# Minibinder mutations at a strand edge of an ASCH domain

A tryptophan lies near an exposed strand edge on the target, an ASCH domain-containing protein from Burkholderiaceae. A 90-residue minibinder is modelled against this surface. All structures and outcomes here are computed predictions, with no experimental check.

Target sequence: MKRGTCSLAWSWDFDGESIPAAGDIQIVLDRHGRPALVLRVTEVHIVPFDCVGAEFAASEGEGDLSLMHWRTEHWRFFTDECSRIGRVADISMPLICERFEVLYTLMPIQRSERLLTGY

Starting binder: MEDLSEEVRKEVFEAIRNFIEENRGEDPDLAELAEYAKEAIENAYRRNGLEPPDFNSRIRYVAFYDPEDGKLILTRALAIRIKKSSLRRR

Structure prediction before any mutation:
């Protein structure tokens, strides 16, 4: 089960929004705009990309849960995000790393840690 | 909700869950969802003899991994933050 997520700190600044904080309640929507997941943020840490450890990478519930897989996918993802905001990806780029408690889910996870982006 | 007991916090989450379940076949807009969540939180405070706090909500994006496509994708979330202290102003 996915228990964490991360985002690019530079994007929060570019968008002019406050970063997540512990105690935040989030109602995550599926691709059709319907509520699918309710969570509460439990921890927020600012961590350079190259300092994300294996334990947090596994908590995101991605692929084979390896740190290597996490780095490959997130480098691609954050490189694209850097392009959007006029930045250049760098191994020390600051990430907003959130841990959360899943309080409720509307869709069963059948085979893997599939998110509710696929109907 | 950090100033609520764990038992009361669960009451809030149950109310939100029940609202979502009751409206699953209807697509409530985000403003309606935010107002219901606000009401559930306020009611939990009042039932426990507390002044309801100020709070706000916003839309954010969350990155989730889709194992079938093997990539990260974005979805939206309604984020609700409770502003602490019944005796403080912002």
């Amino acid at each position: 089960m996915k228990r964490g997520t991360c985002s690019l700190a530079w994007s929060w600044d570019f968008d002019g929004e406050s970063i997540p904080a512990a105690g935040d309640i989030q109602i995550v929507l599926d691709r059709h705009g319907r509520p699918a997941l309710v969570l509460r943020v439990t921890e927020v840490h600012i961590v350079p990309f190259d300092c994300v450890g294996a334990e947090f990478a596994a908590s995101e519930g991605e692929g084979d849960l390896s740190l290597m897989h996490w780095r490959t996918e997130h480098w691609r993802f954050f490189t694209d995000e850097c392009s959007r905001i006029g930045r250049v990806a760098d191994i020390s780029m600051p990430l907003i790393c959130e841990r959360f408690e899943v309080l409720y889910t509307l869709m069963p996870i059948q085979r893997s840690e599939r998110l509710l982006t696929g109907y | 909700m950090e100033d609520l007991s764990e038992e009361v916090r669960k009451e809030v989450f149950e109310a939100i869950r029940n609202f979502i379940e009751e409206n699953r076949g209807e697509d409530p807009d985000l403003a309606e969802l935010a107002e219901y969540a606000k009401e559930a939180i306020e009611n939990a405070y009042r039932r426990n003899g507390l002044e309801p706090p100020d709070f706000n909500s916003r839309i954010r994006y969350v990155a989730f991994y889709d194992p079938e496509d093997g990539k990260l994708i974005l979805t939206r979330a309604l984020a609700i933050r409770i502003k602490k202290s019944s005796l403080r102003r912002r």

Initially, the binder's second strand pairs with target I25, I27 and L29. Its first strand reaches target W12 and F77, and its first helix lies over target P35, L103 and Y104. Each candidate is compared with the reference, the best design so far. Mutations always refer to the binder.

## 1. F64Y/K71R/L78K

The F64Y/K71R/L78K variant is dropped, with far worse predicted binding. In the reference, binder F64 rests against target K2, V28 and L37, binder L78 covers target I27, and binder K71 only grazes the surface. The candidate has no reliable placement. Adding a hydroxyl and a charge at largely nonpolar contacts may be responsible.

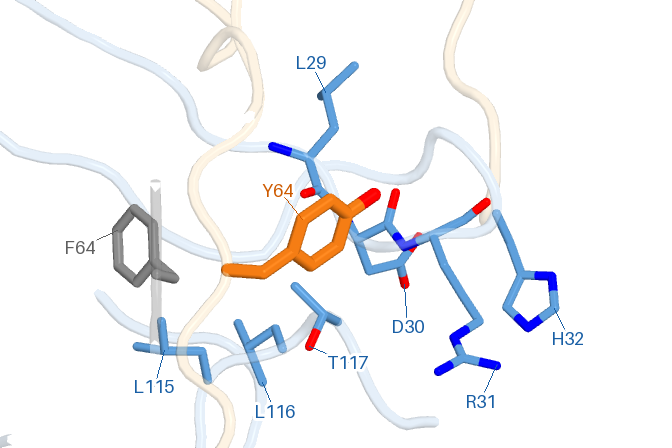
F64Y on the earlier pose near target L29, D30 and R31, with the old side chain gray, the new one orange and target residues blue. These views use one predicted model apiece and draw its polar contacts as dashes; the description keeps to bonds found in a majority of the models.

## 2. R9F/L78A

R9F/L78A sharply lowers predicted affinity. Binder R9, on the first helix, has no stable contact to lose, whereas alanine at 78 removes most of the side chain covering target I27. That makes L78A the likelier cause, although the complex is too uncertain to show new contacts.

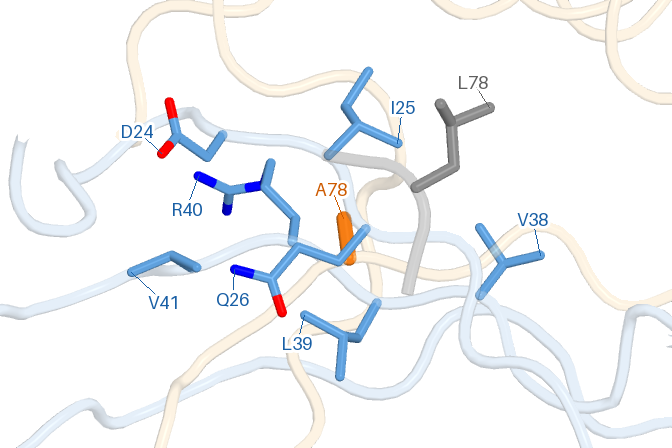
L78A on the earlier pose, with target D24, I25 and Q26.

## 3. R60F/Y65R/A77L

For R60F/Y65R/A77L, predicted binding is far down. In the reference, binder R60 lies against target W12 and Q26 and forms a salt bridge with target E98. Binder Y65 hydrogen-bonds to target H69, and binder A77 sits against target V28. Lost polar bonds or crowding by leucine could each matter, but no dependable pose emerges to distinguish them.

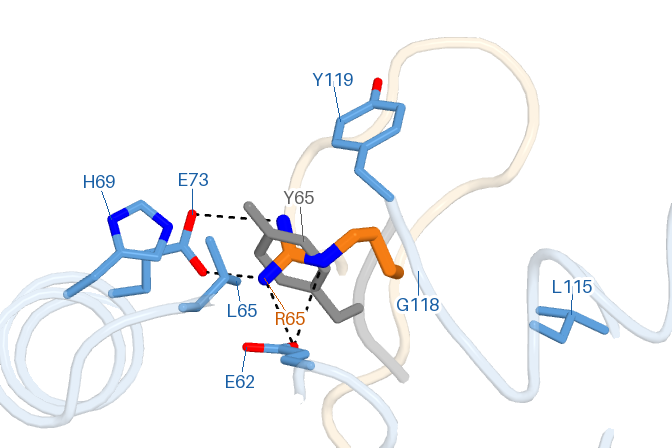
Y65R with target E62, H69 and E73.

## 4. R24K/I59V/I80V

The R24K/I59V/I80V variant is predicted to bind far worse and is discarded. Lysine at binder loop position 24 loses arginine's hydrogen bond to the target L106 backbone. Binder V80 keeps its backbone pairing with target I25, and position 59 stays off the interface. These conservative changes may cost both a loop anchor and some internal packing.

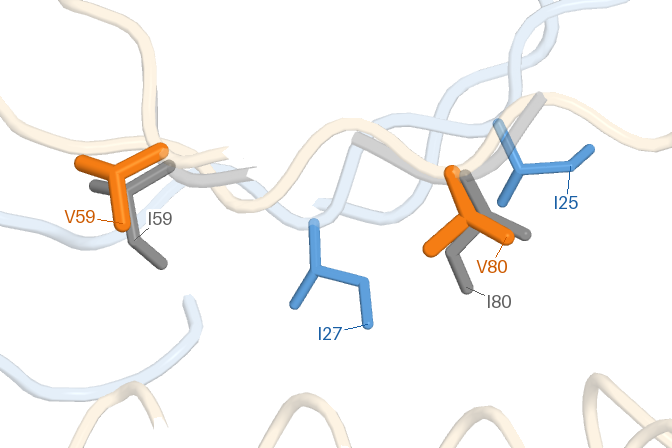
I80V and I59V with target I25 and I27.

## 5. F64Q/R81M

F64Q/R81M lowers predicted affinity. Binder Q64 gives up the ring's contacts with target V28 and L37 and only brushes K2. On the second strand, binder M81 still touches target D24 but loses both the salt bridge to it and the hydrogen bond to the target I19 backbone. Each replacement appears less suited to its surroundings, and binder Y65 also loses target H69.

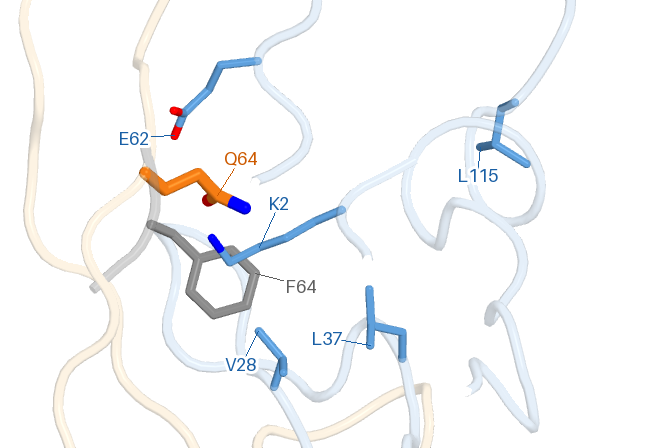
F64Q with target K2, V28 and L37.

## 6. R9F/D27I

For R9F/D27I, predicted binding is up, and this candidate becomes the reference. Binder F9 reaches target I25, where arginine made no lasting contact. Binder I27, in a loop, trades a salt bridge with target R34 for contact with target G33. The pose shifts, moving binder F13 from target I25 and L103 to P35. Added nonpolar contact plausibly outweighs the lost charge pair. The presence of R9F here also strengthens the case against L78A in candidate 2.

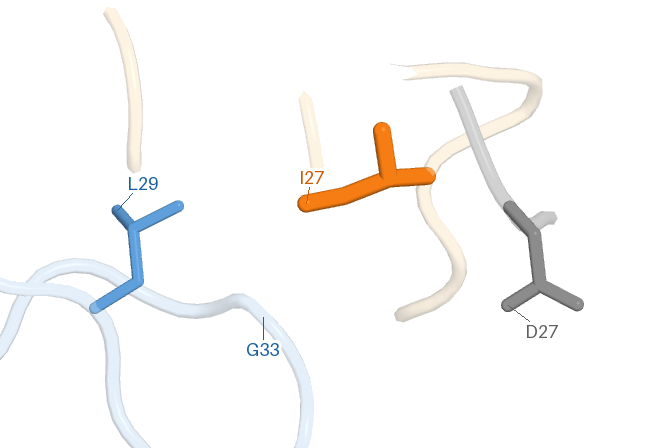
D27I with target L29 and G33, the old binder overlaid on the new pose.

## 7. E14F/I16W/D69V

The E14F/I16W/D69V variant is set aside, with weaker predicted binding. On the first helix, binder F14 loses glutamate's hydrogen bond to target Y104, and binder W16 contacts target I27 instead of P35. Binder V69 loses a salt bridge to target R114, and the pose shifts. Extra hydrophobic bulk apparently fails to repay the lost polar interactions.

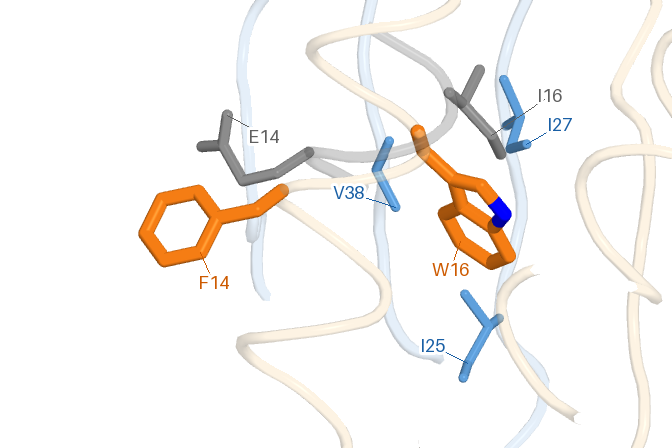
I16W and E14F with target I25, I27 and V38, the old binder overlaid on the new pose.

## 8. V12I/T75R/R76K

V12I/T75R/R76K raises predicted affinity and is carried forward as the reference. Binder R75 exchanges contact with target L116 for V28, and binder K76 adds side-chain contact with target L29. Both keep their hydrogen bonds to the L29 backbone. Binder I12 leaves target I27 and only skims I25.

In the shifted pose, binder F9 gains target R40 and L103, and binder F13 returns to L103. The long aliphatic stems at 75 and 76 may suit this nonpolar strand, but no mutation can be credited alone.

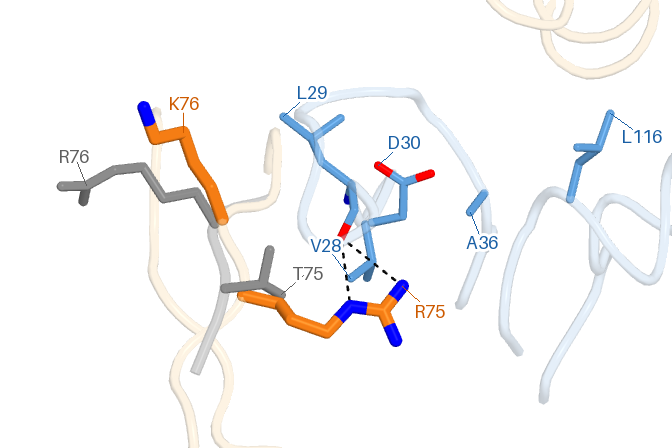
T75R and R76K with target V28, L29 and D30.

## 9. R58Y/R60Y

For R58Y/R60Y, predicted binding is down. Binder Y58 touches target S18 but loses the hydrogen bond to its backbone and a salt bridge to target E17. Binder Y60 keeps target W12 and Q26, adds P20 and hydrogen-bonds to D24, yet cannot pair by charge with E98. This acidic region seems to favor positive charge on the binder's first strand.

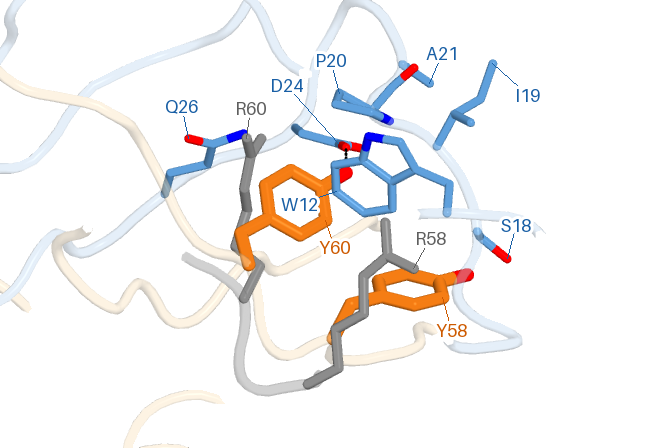
R60Y and R58Y with target W12, S18, P20, D24 and Q26.

## 10. E26K/A63P

The E26K/A63P variant brings no predicted gain or loss, so the reference stands. Binder loop position 26 remains at the fringe of target R34 and P35, probably too peripheral for its charge to matter. Binder P63 retains contact with target F77 and backbone hydrogen bonds to K2 and T5, presumably through its carbonyl, since proline lacks an amide hydrogen.

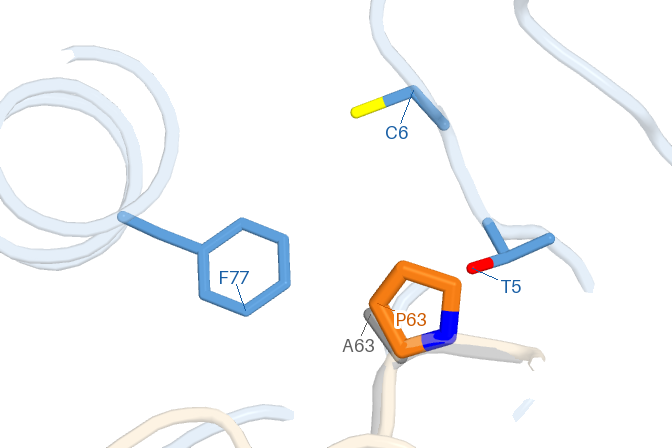
A63P with target T5, C6 and F77.

## 11. I16L/I27E

I16L/I27E reduces predicted affinity. Binder L16 keeps the contact with target I27, while binder E27 meets target H32 instead of G33. The pose shifts, and binder A63 and F64 lose target K2. Together with candidate 6, this suggests that the loop prefers a nonpolar residue to an acid, although position 27 never changes alone.

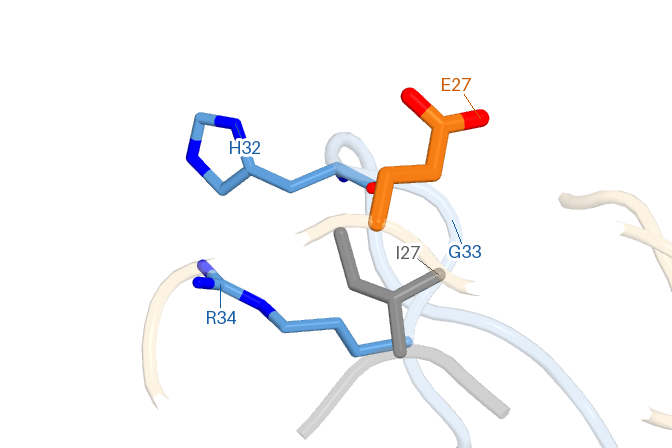
I27E with target H32, G33 and R34.

## 12. F13Y/R24E

For F13Y/R24E, predicted binding falls. Binder Y13 adds target I25 and V38 to its contacts with L103 and Y104. Binder E24, however, loses arginine's contacts with target L106 and I109 and its hydrogen bond to the M107 backbone. Binder I20 and E21 also lose packing against target Y104. As in candidate 4, arginine's reach and hydrogen-bond donors seem hard to replace.

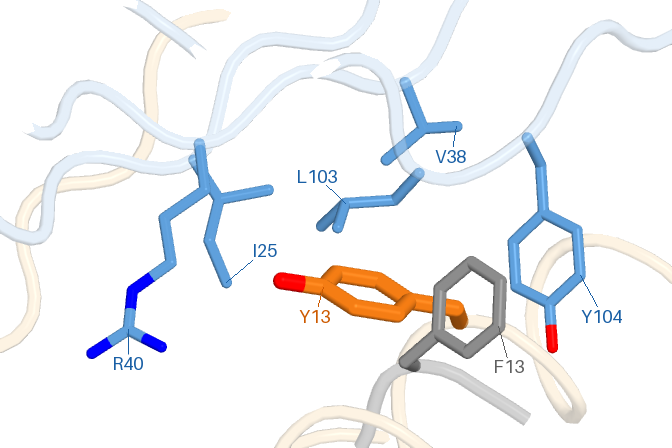
F13Y with target I25, V38, L103 and Y104.

## 13. R75V/I82V

The R75V/I82V variant is predicted to bind worse and is dropped. Binder V75 only grazes target V28 and loses the hydrogen bond to the L29 backbone, while binder K76 loses its side-chain contact with L29. Binder position 82 has no stable target contact either way, so the short side chain at 75 is the likelier cause.

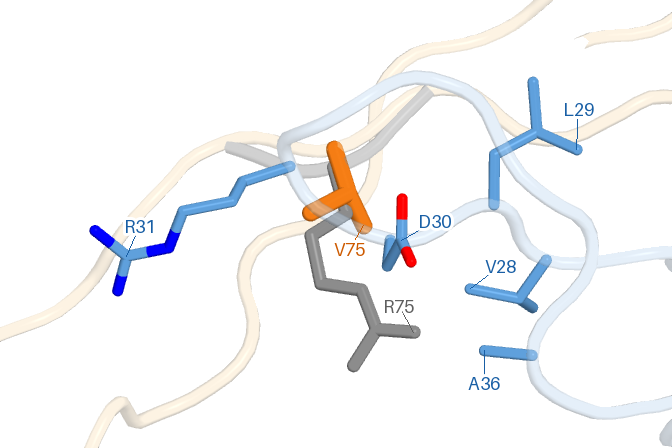
R75V with target V28, L29, D30 and R31.

## 14. F64R/D66N

F64R/D66N greatly lowers predicted affinity. Binder R64 abandons target K2, V28 and L37 and approaches the like-charged target R3. Binder N66 loses only a marginal contact with target R31. The pose shifts, and the first helix loses contacts with target I27 and Y104. Charge repulsion and lost nonpolar packing offer a plausible explanation.

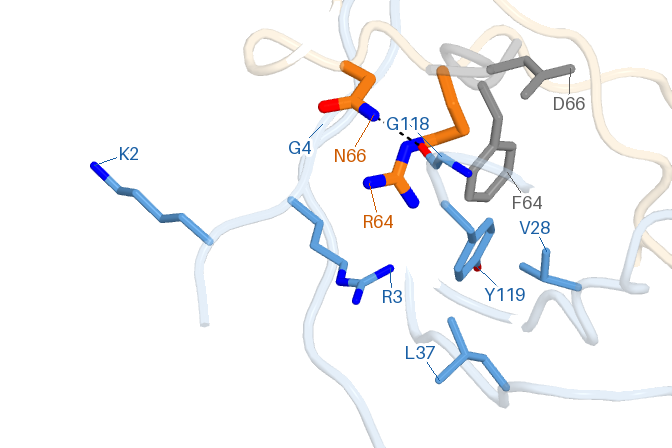
F64R and D66N with target K2, R3, V28 and L37.

## 15. L33Y/L78H

For L33Y/L78H, predicted binding is sharply down. In the reference, binder L33 on the second helix and L78 on the second strand both cover target I27. The candidate cannot be placed with confidence, possibly because rigid, more polar rings fit that aliphatic cluster poorly.

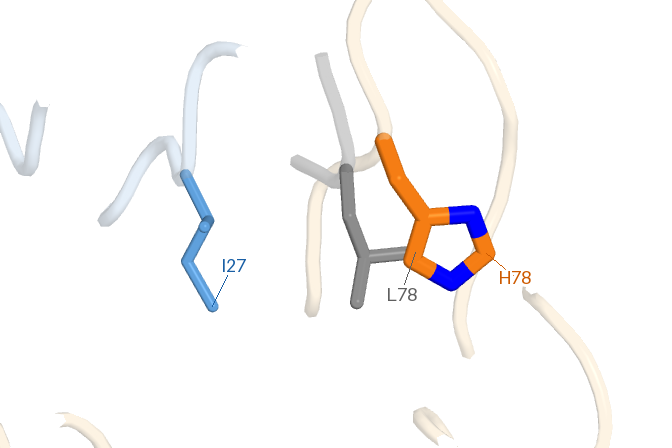
L78H on the earlier pose, with target I27.

## 16. R75Y/L78I

The R75Y/L78I variant is predicted to bind about equally well and is not adopted. Binder Y75 keeps target V28 and adds L115, but loses the hydrogen bond to L29. Binder I78 preserves backbone pairing with target I27 without leucine's side-chain contact. As the pose shifts, binder F9 loses target I25 and R40, while binder M1 and E2 take them up. These exchanges may roughly cancel.

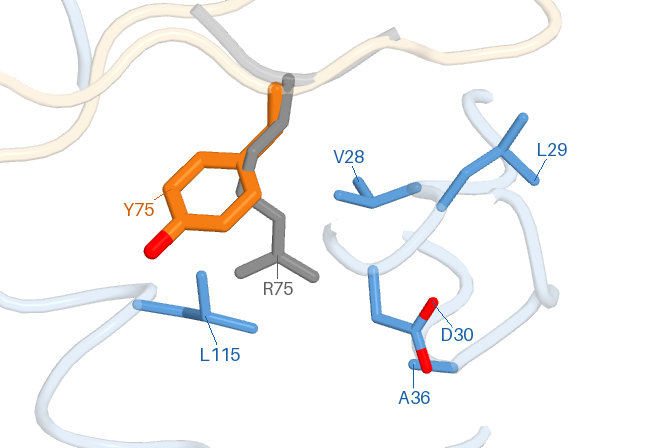
R75Y with target V28, L29 and L115.

## 17. R60Q/L78A/A79V

R60Q/L78A/A79V cuts predicted affinity steeply. The binder adopts a different pose, with its A78 pairing with target L29 instead of I27. Binder Q60 leaves target W12, Q26 and E98 for T5 and S7, and binder V79 makes firmer contact with target Q26. Losing both the salt bridge and the leucine may let the strand slip out of register.

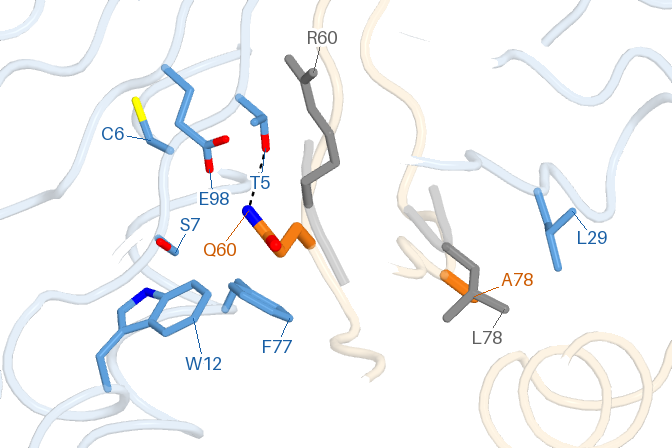
R60Q and L78A with target T5, S7, W12, L29 and E98, the old binder overlaid on the new pose.

## 18. R60H/L78K

For R60H/L78K, predicted binding is far lower. Histidine at binder position 60 is shorter than arginine and mostly neutral, a poor partner for target E98. Lysine at 78 would bring charge to the contact with target I27. Both explanations are inferences, as no reliable pose is found.

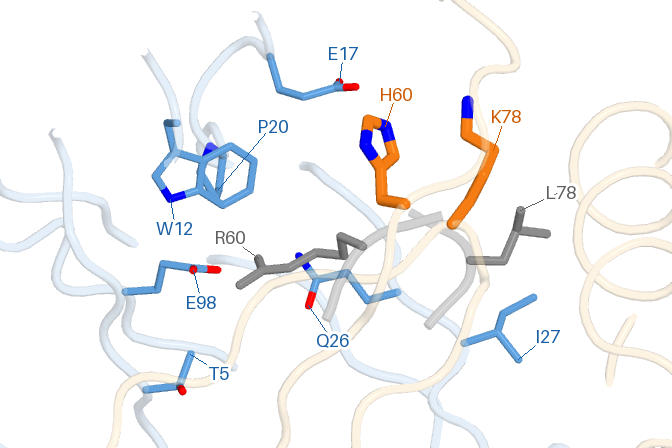
R60H and L78K on the earlier pose, with target W12, Q26, I27 and E98.

## 19. M1N/R17K/E26K

The M1N/R17K/E26K variant leaves predicted binding essentially unchanged and is not adopted. Binder position 1 stays free of stable contacts, and position 26 remains peripheral. Binder K17 lies against target Y104 as arginine does, suggesting that either long side chain serves, although binder I20 loses its contact with that ring.

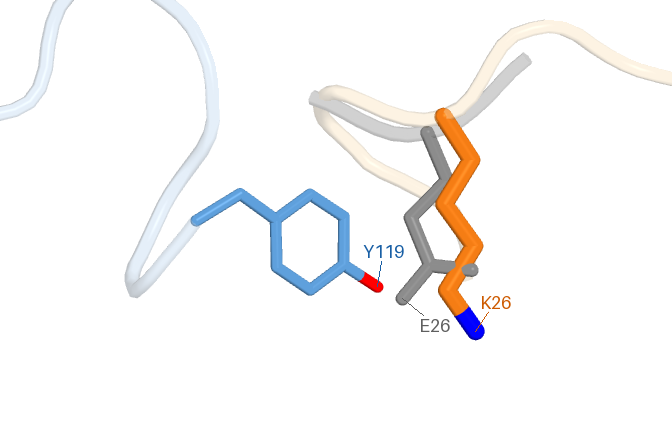
E26K with target Y119.

## Best design and target preferences

Candidate 8 is the best design, carrying R9F/V12I/D27I/T75R/R76K. Its interface is confidently modelled, and it is predicted to bind far better than the starting design.

Final binder: MEDLSEEVFKEIFEAIRNFIEENRGEIPDLAELAEYAKEAIENAYRRNGLEPPDFNSRIRYVAFYDPEDGKLILRKALAIRIKKSSLRRR

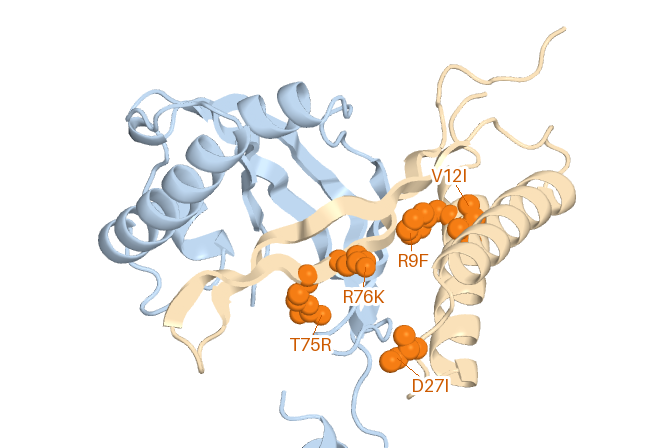
The final complex, with the target pale blue, the binder pale orange and side chains that differ from the start as orange spheres.

Because mutations are always combined, preferences at single positions remain inferences. The predictions favor a strand that pairs with target I25, I27 and L29 through binder positions 80, 78 and 76. Position 78 appears to need leucine or isoleucine, since every candidate with alanine, lysine or histidine there fares far worse. Binder L33 helps cover target I27, and arginine or tyrosine at 75 suits target V28 better than valine.

Nonpolar contact is also favored from binder F64 to target V28 and L37, from binder F9 and F13 around target L103, and from binder I27 to target G33. Arginines supply the main polar anchors: binder R58, R60 and R81 pair with target E17, E98 and D24, respectively, and binder R24 bonds to the target backbone near L106. Binder positions 1, 17, 26 and 63 tolerate the changes tried.

The predictions disfavor replacing those arginine anchors, placing polar or charged side chains at binder position 64, returning an acid to 27, and adding hydrophobic bulk at the expense of existing salt bridges and hydrogen bonds.